# A minibinder for platelet-activating factor acetylhydrolase IB subunit alpha1

A tryptophan on a beta strand is the landmark of this site on platelet-activating factor acetylhydrolase IB subunit alpha1. It lies among leucines, valines and phenylalanines that the starting design, a helical minibinder of 67 residues, covers mainly with its second helix. All structures and binding outcomes here are computed, not measured.

Target sequence: MSEDSNPAASPTPCQDIQGDGRWMSLHNRFVSDSKGKEPDVLFVGDSLVQLLHEFEVWRKLFSPLHALNFGVGGDATQHVLWRLINGELDYINPKVVVLWVGTNNHGHTPEQICGGIMAIINVIHQKLPHAHTLVLVSYLSSYLSVTILKQEIKNSTIYYYFKIIQIISSYK

Starting binder sequence: DFPEPFEELFAKLSESIEAAKKSGNPDDLIEAIIYMIPLMVYSFLQYAKGEITEEELEEKLKELPKQ

Co-folded model of the target and the binder:
């Protein structure tokens, strides 16, 4: 399936349902916040990434790394893809990128979501070729999604935690 | 292998995994993932800085389920 025919891999700004421009304002703030900073770690994703900000681990372990948190509640893979293509990666050179997205891809198949995640990983690799990417897969029940990601990620600078996913998935 | 604050983090991770197994509540898995994230990130930072080898990194990540 080509990336052009996969909505999860087609860069898409979030629809402004409430008419207040909130999504675009958050995106523009992330771009602005990134200027003049030297984060060692970047977090990208949806509300699960935002949630990490509320845990003490952020203050104790990630703030000292000057970590940036680019979580936007409700984002699917195509929305994250759009933001990364449109400036959120242009001013920083983190050593580690954590990607946690896919939960909001309602109506997409596991293959489509994997395609979206792969498109995001490709953009990160193109713009930040020396960053190590940790991919957190939100689908713990889909063996196919894990198998596809495992086969498509063979770059030594891209790592993901599907060994950890397998441990959690073996929880029965 | 990890700084002392991470021993507490390993304990929280183990508790969260055990709670998720006991309750069957998927929200408990989210908490376990949140406690895994710092362990993974700091290991990758050590690797990116050349402080550990790729083999040592893989061993550190392998240990996460065994703690």

The tryptophan is the target's Trp100. Each mutant is built on the current lead, the best design so far, and compared with it.

## The hydrophobic face of helix 2

If I34S with E54K is tested, it is predicted to come out far behind the starting design. The binder's Ile34 rests against the target's Leu51, Phe55 and Trp100, while its Glu54 has no stable partner. Serine removes much of that nonpolar surface, a plausible cost, but the mutant has no reliable modelled placement and neither mutation is isolated. Both are dropped.

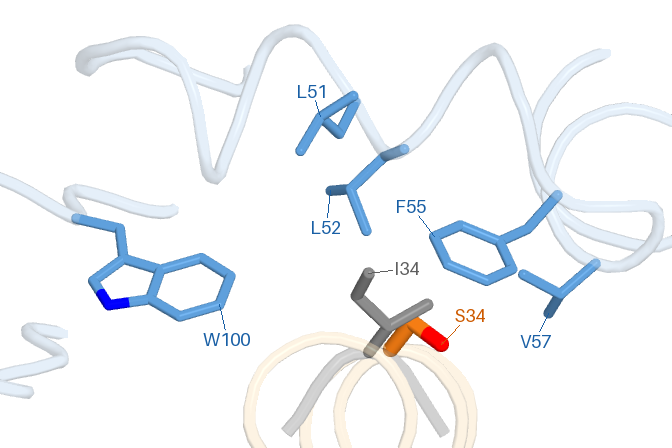
I34S beside the target's Leu51, Phe55 and Trp100, with the old side chain gray, the new one orange and target residues blue. These views use one predicted model apiece and draw its polar contacts as dashes; some don't hold up in repeat predictions, and the text doesn't count them.

The predicted effect of V41A with Y47H is strongly unfavorable. The binder's Val41 meets the target's Val41 and Phe62, and its Tyr47 lies against the target's His132. Alanine could leave a hollow, and histidine offers a smaller, more polar ring. With no trustworthy complex to inspect, these remain guesses, and the starting design stays.

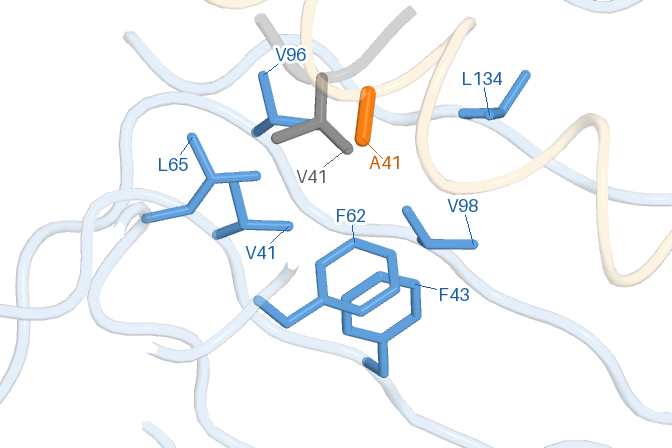
V41A among the target's Val41, Phe43, Phe62 and Val96.

The computed effect of F6D, I33L and F44W is a large reduction in binding. In the current lead, the binder's Phe6 touches the target's Leu61, Ile33 touches Trp100, and Phe44 covers His132 and Leu134. A charge beside leucine or a bulkier ring against the strands could each hurt, but the mutant's placement is too uncertain to say. None is kept.

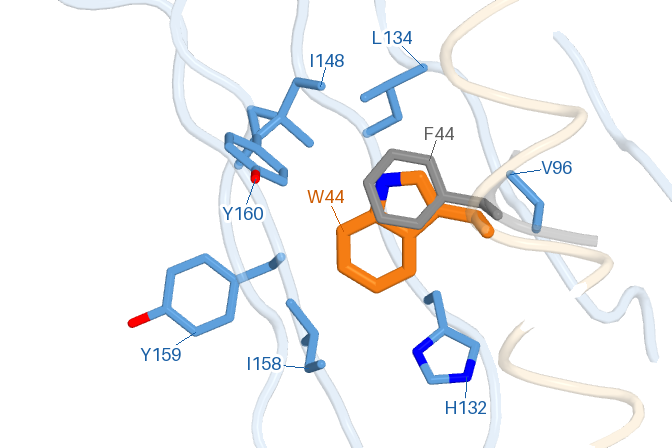
F44W near the target's Val96, His132 and Leu134.

The model says F44T with A48S strengthens the interface. The binder's Thr44 keeps the target's His132 and trades Leu134 for Val96, while Ser48 only grazes Lys95, where alanine sat more firmly, and His132. Elsewhere, the binder's Ile33 gains the target's Ile164 and Met40 gains Leu136, though Leu45 loses the target's Val41. A compact residue at 44 may let the helix settle more comfortably, but the credit belongs to the pair. This mutant becomes the current lead.

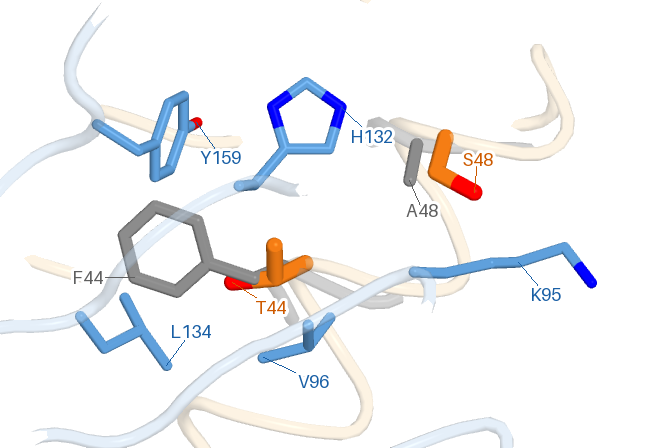
F44T and A48S beside the target's Lys95, Val96, His132 and Leu134.

## Helix 3, the target's C-terminal stretch and the binder's flanks

Against the target, A20V with L29M is expected to make an essentially unchanged binder. The binder's Val20 reaches the target's Ile168, where alanine had no regular contact. Met29 keeps Ile168 but lacks leucine's contact with Ile167. The gain and loss may cancel, and neither mutation is kept.

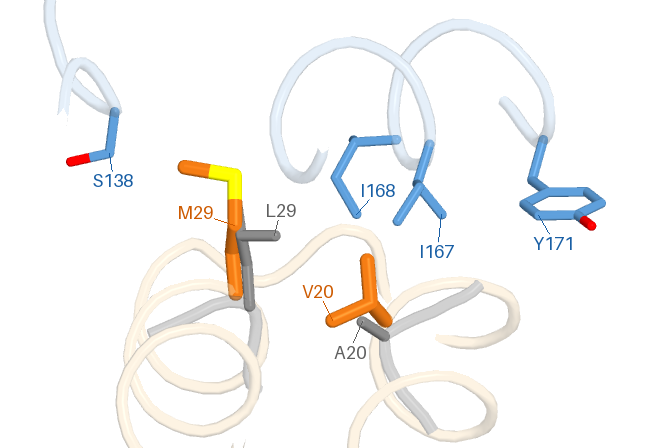
A20V and L29M near the target's Ile167, Ile168 and Tyr171.

Should the binder carry I33T, E58D and P65E, its predicted affinity rises. The binder's Thr33 stays on the target's Trp100 and exchanges Ile164 for Ile167. Asp58 forms a salt bridge with the target's Lys163, where glutamate merely brushed Tyr160. Glu65 gives up proline's contact with the target's Ile167, but pairs with Lys150, lies along Ile165 and Gln166, and hydrogen bonds to the Gln166 backbone.

The binder also moves, bringing its Glu54 into a salt bridge with Lys163. Matching acids on helix 3 to the target's lysines is a likely source of the gain, though no mutation is isolated. All three enter the current lead.

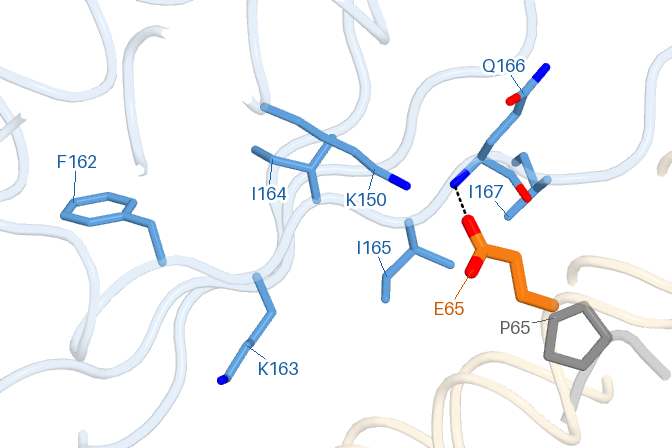
P65E with the target's Lys150, Ile165, Gln166 and Ile167.

If G24W, Y42V and E54H are tested together, they should fall far behind the current lead. The binder's Tyr42 hydrogen bonds to the backbone of the target's Leu61 and covers Leu61, Phe62 and Leu65; valine keeps only a nonpolar contact with Leu61. His54 loses both the target's Tyr160 and the Lys163 salt bridge, and Trp24 finds no partner where glycine skimmed Lys172. Either lost polar interaction could matter, and the mutant is discarded.

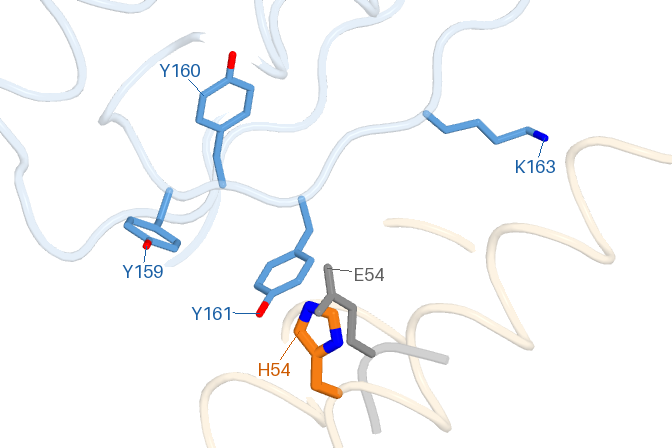
E54H near the target's Tyr160 and Lys163.

For P3R, I17M and Y42Q, the modelled effect on binding is very unfavorable. The binder's Gln42 retains none of tyrosine's contacts, Arg3 loses proline's contact with the target's Leu61, and Met17 loses a faint one with Tyr171. Glutamine can donate a hydrogen bond, but it may lack the reach and flat surface this spot needs. The current lead stands.

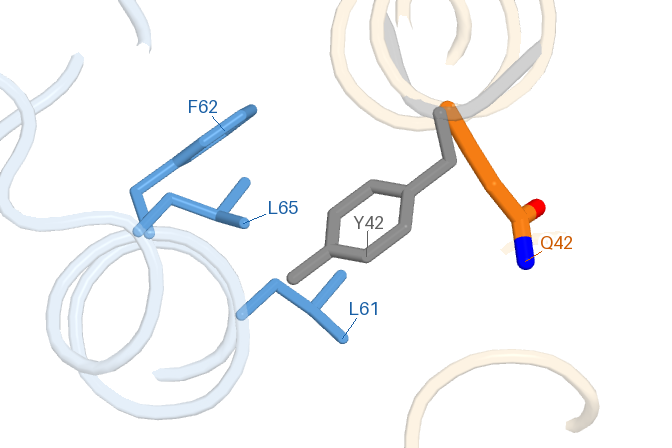
Y42Q beside the target's Leu61, Phe62 and Leu65.

The effect of Q67V, judged against the current lead, is a predicted reduction in binding. The binder's terminal Gln67 makes a backbone hydrogen bond to the target's Tyr171, whereas valine has no lasting contact. The binder's Ala20 and Lys21 also lose Tyr171. Valine has the same backbone groups, so the cost is probably indirect, through how the chain end sits. Gln67 stays.

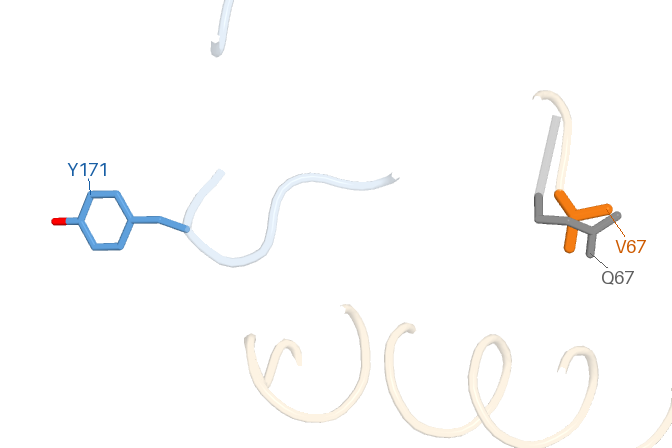
Q67V near the target's Tyr171.

The model says D27N leaves the interface about as strong as before. Neither aspartate nor asparagine at this binder position engages the target consistently in this arrangement, which fits a neutral result. Asp27 is retained.

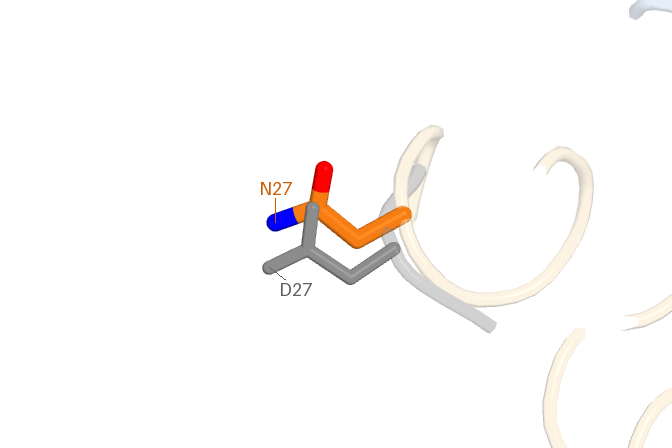
D27N, with no target residue close enough to be drawn.

L29K with Y42I makes for a worse binder in the prediction. The binder's Leu29 lies against the target's Ile168, Ser169 and Tyr171, and lysine holds none of them. Ile42 just grazes the target's Leu61, without tyrosine's hydrogen bond or its contacts with Phe62 and Leu65. The result again suggests that Tyr42 matters, although the two losses cannot be separated. Both mutations are dropped.

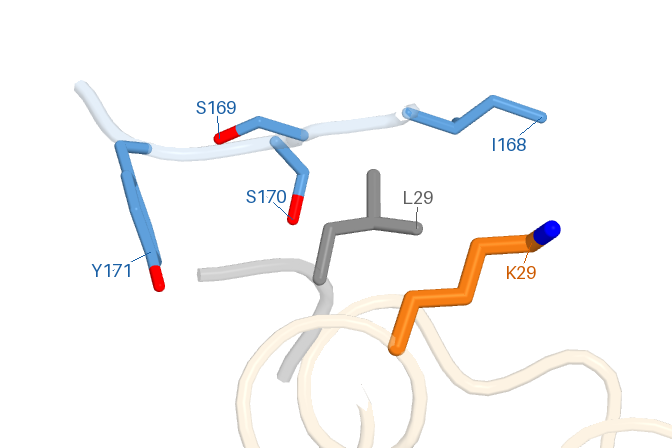
L29K near the target's Ile168, Ser169 and Tyr171.

## The patch from Phe55 to Leu65 and its surroundings

Should the binder carry P38A, its affinity is expected to rise. The binder's Pro38 touches the target's Val57, Leu61 and Phe62, and alanine keeps only Phe62. The binder repositions, bringing its Phe2 against the target's Leu61, Phe62 and Leu65 while Ala20, Lys21 and Leu29 leave Tyr171. Proline cannot donate a backbone hydrogen bond, so replacing it probably lets helix 2 take a more regular shape. P38A, tested alone, joins the current lead.

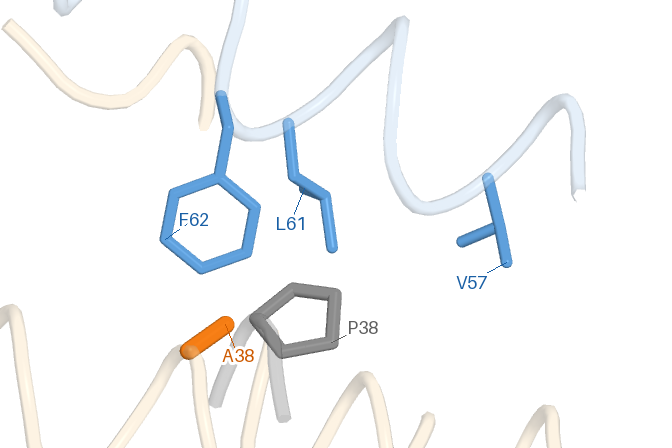
P38A beside the target's Val57, Leu61 and Phe62.

If I34F, A38K and E65A are tested, they are predicted to finish far behind the current lead. The binder's Phe34 keeps isoleucine's contacts with the target's Leu52, Phe55, Val57 and Trp58 and adds Phe62. Lys38 touches the target's Leu61 and Phe62 and hydrogen bonds to the Leu61 backbone. Ala65 loses the target's Ile165 and only brushes Tyr160. The binder is displaced, and its Phe2 leaves Leu61 and Phe62. Crowding or a charge in a nonpolar patch may outweigh the added contacts, and none of these mutations is kept.

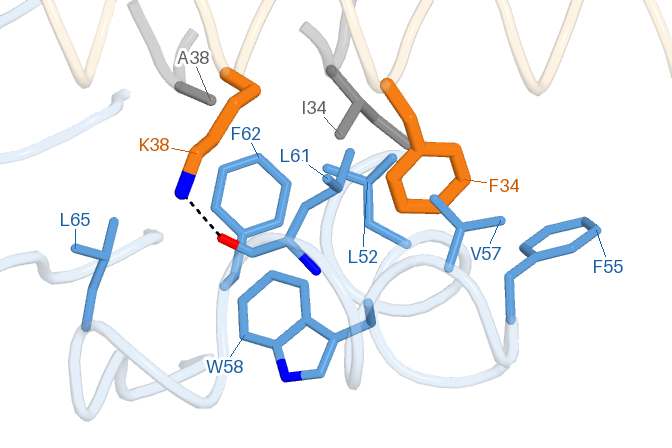
I34F and A38K among the target's Leu52, Phe55, Val57, Trp58, Leu61 and Phe62.

The computed effect of F2Y, M40I and Q67E is unfavorable. The binder's Tyr2 loses phenylalanine's hold on the target's Leu61, Phe62 and Leu65, and Ile40 meets Leu134 instead of Ile165. Position 67 is now off the target with either side chain. The binder's Tyr42 bonds to the target's Leu61 backbone in the altered arrangement, apparently without making up the difference. The mutant is set aside.

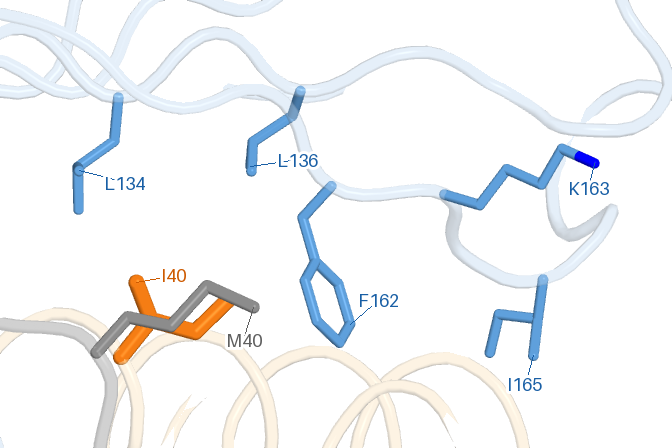
M40I near the target's Leu134, Leu136 and Ile165.

The predicted effect of L29K, A38Y and L64V is neutral. The binder's Tyr38 adds the target's Leu61 to alanine's contact with Phe62, while the binder's Phe2 loses Phe62. Positions 29 and 64 stay clear of the target before and after. Position 38 thus seems able to accept a large ring, so small size alone is unlikely to explain alanine's advantage over proline. The current lead is unchanged.

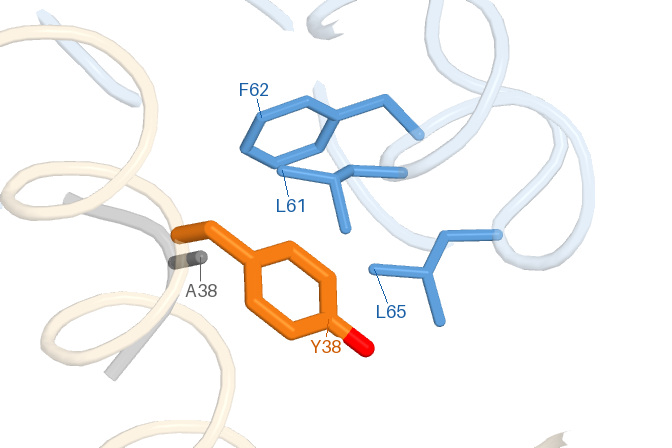
A38Y beside the target's Leu61, Phe62 and Leu65.

The model says I34R with Y47N greatly weakens the interface. The binder's Arg34 still touches the target's Leu52, Phe55 and Val57 but loses Trp58, and Asn47 gives up tyrosine's contact with His132. The binder moves and its Phe2 disengages. A charge among these nonpolar residues is a likely penalty, though the lost ring at 47 may contribute. Both are rejected.

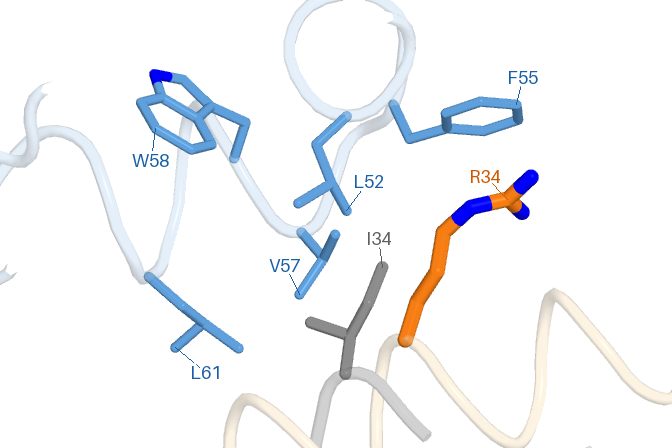
I34R among the target's Leu52, Phe55, Val57 and Trp58.

E31R with L57N makes for a binder of about the same predicted strength. The binder's Arg31 keeps the target's Phe55 but loses glutamate's contact with Val57, and binder position 57 has no regular partner either way. With some repositioning, the binder's Met36 and Met40 gain the target's Phe162 while Phe2 loses Leu61. The sign of the charge at 31 appears to matter little, and neither mutation is kept.

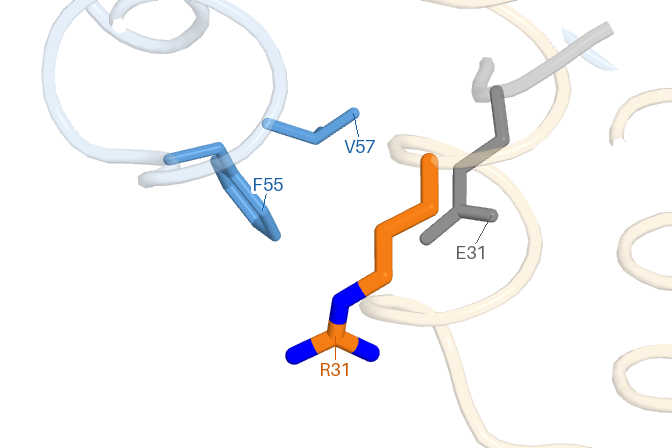
E31R beside the target's Phe55 and Val57.

Should the binder carry L29K, E31V and L64V, its computed affinity rises. The binder's Val31 meets the target's Phe55 and Val57, as glutamate did, but without a charge. Lys29 now rests against the target's Tyr171, and Val64 remains off the target. As the binder resettles, Phe2 withdraws, Ala38 gains the target's Leu61, and Tyr42 touches Leu65 and bonds to the Leu61 backbone. L29K and L64V were neutral alongside A38Y, which points toward E31V without isolating it. All three are carried forward.

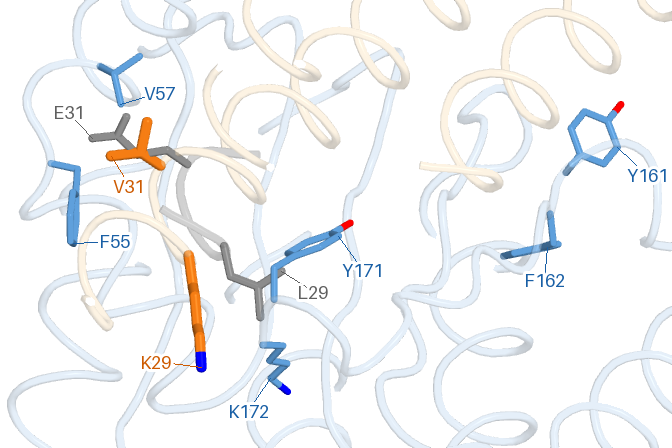
E31V and L29K with the target's Phe55, Val57 and Tyr171.

## The site as a whole

This last lead is the best design overall, carrying L29K, E31V, I33T, P38A, F44T, A48S, E58D, L64V and P65E. It is predicted to bind far better than the starting design, with a confidently modelled interface.

Final binder sequence: DFPEPFEELFAKLSESIEAAKKSGNPDDKIVATIYMIALMVYSTLQYSKGEITEEELDEKLKEVEKQ

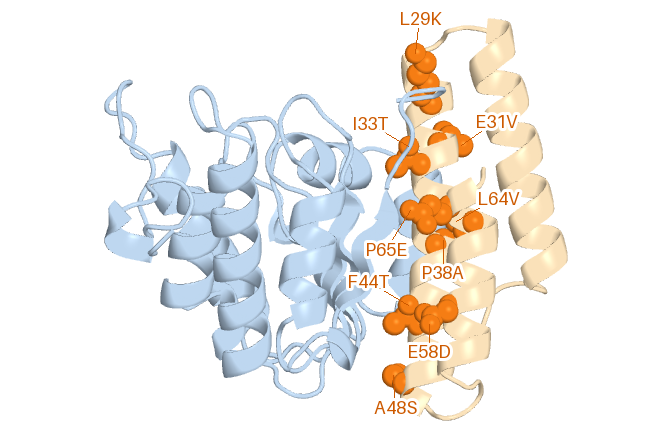
The final complex, with the target pale blue, the binder pale orange and side chains that differ from the start as orange spheres.

The predictions favor a regular helix 2 with a largely nonpolar face. The binder's Ile30, Val31 and Ile34 cover the target's patch from Leu51 to Trp58, while Ile37, Val41 and Leu45 reach strand residues including Phe43, Val96 and Leu136. Alanine is preferred to proline at binder position 38, the one gain traced to a single mutation. Tyrosine at 42 supplies both nonpolar contact and a hydrogen bond to the target's Leu61 backbone.

Compact threonines at binder positions 33 and 44 suit the target's Trp100 and its Val96 and His132, with the binder's Tyr47 also against His132. On helix 3, the predictions favor acids at 54 and 58 facing the target's Lys163, and glutamate at 65 beside Gln166.

The changes to avoid are serine, phenylalanine or arginine at binder position 34, alanine at 41, and replacement of Tyr42, Tyr47 or Glu54. Each appears only in combination with other mutations, so the individual costs are uncertain, but every mutant carrying one is predicted to bind worse.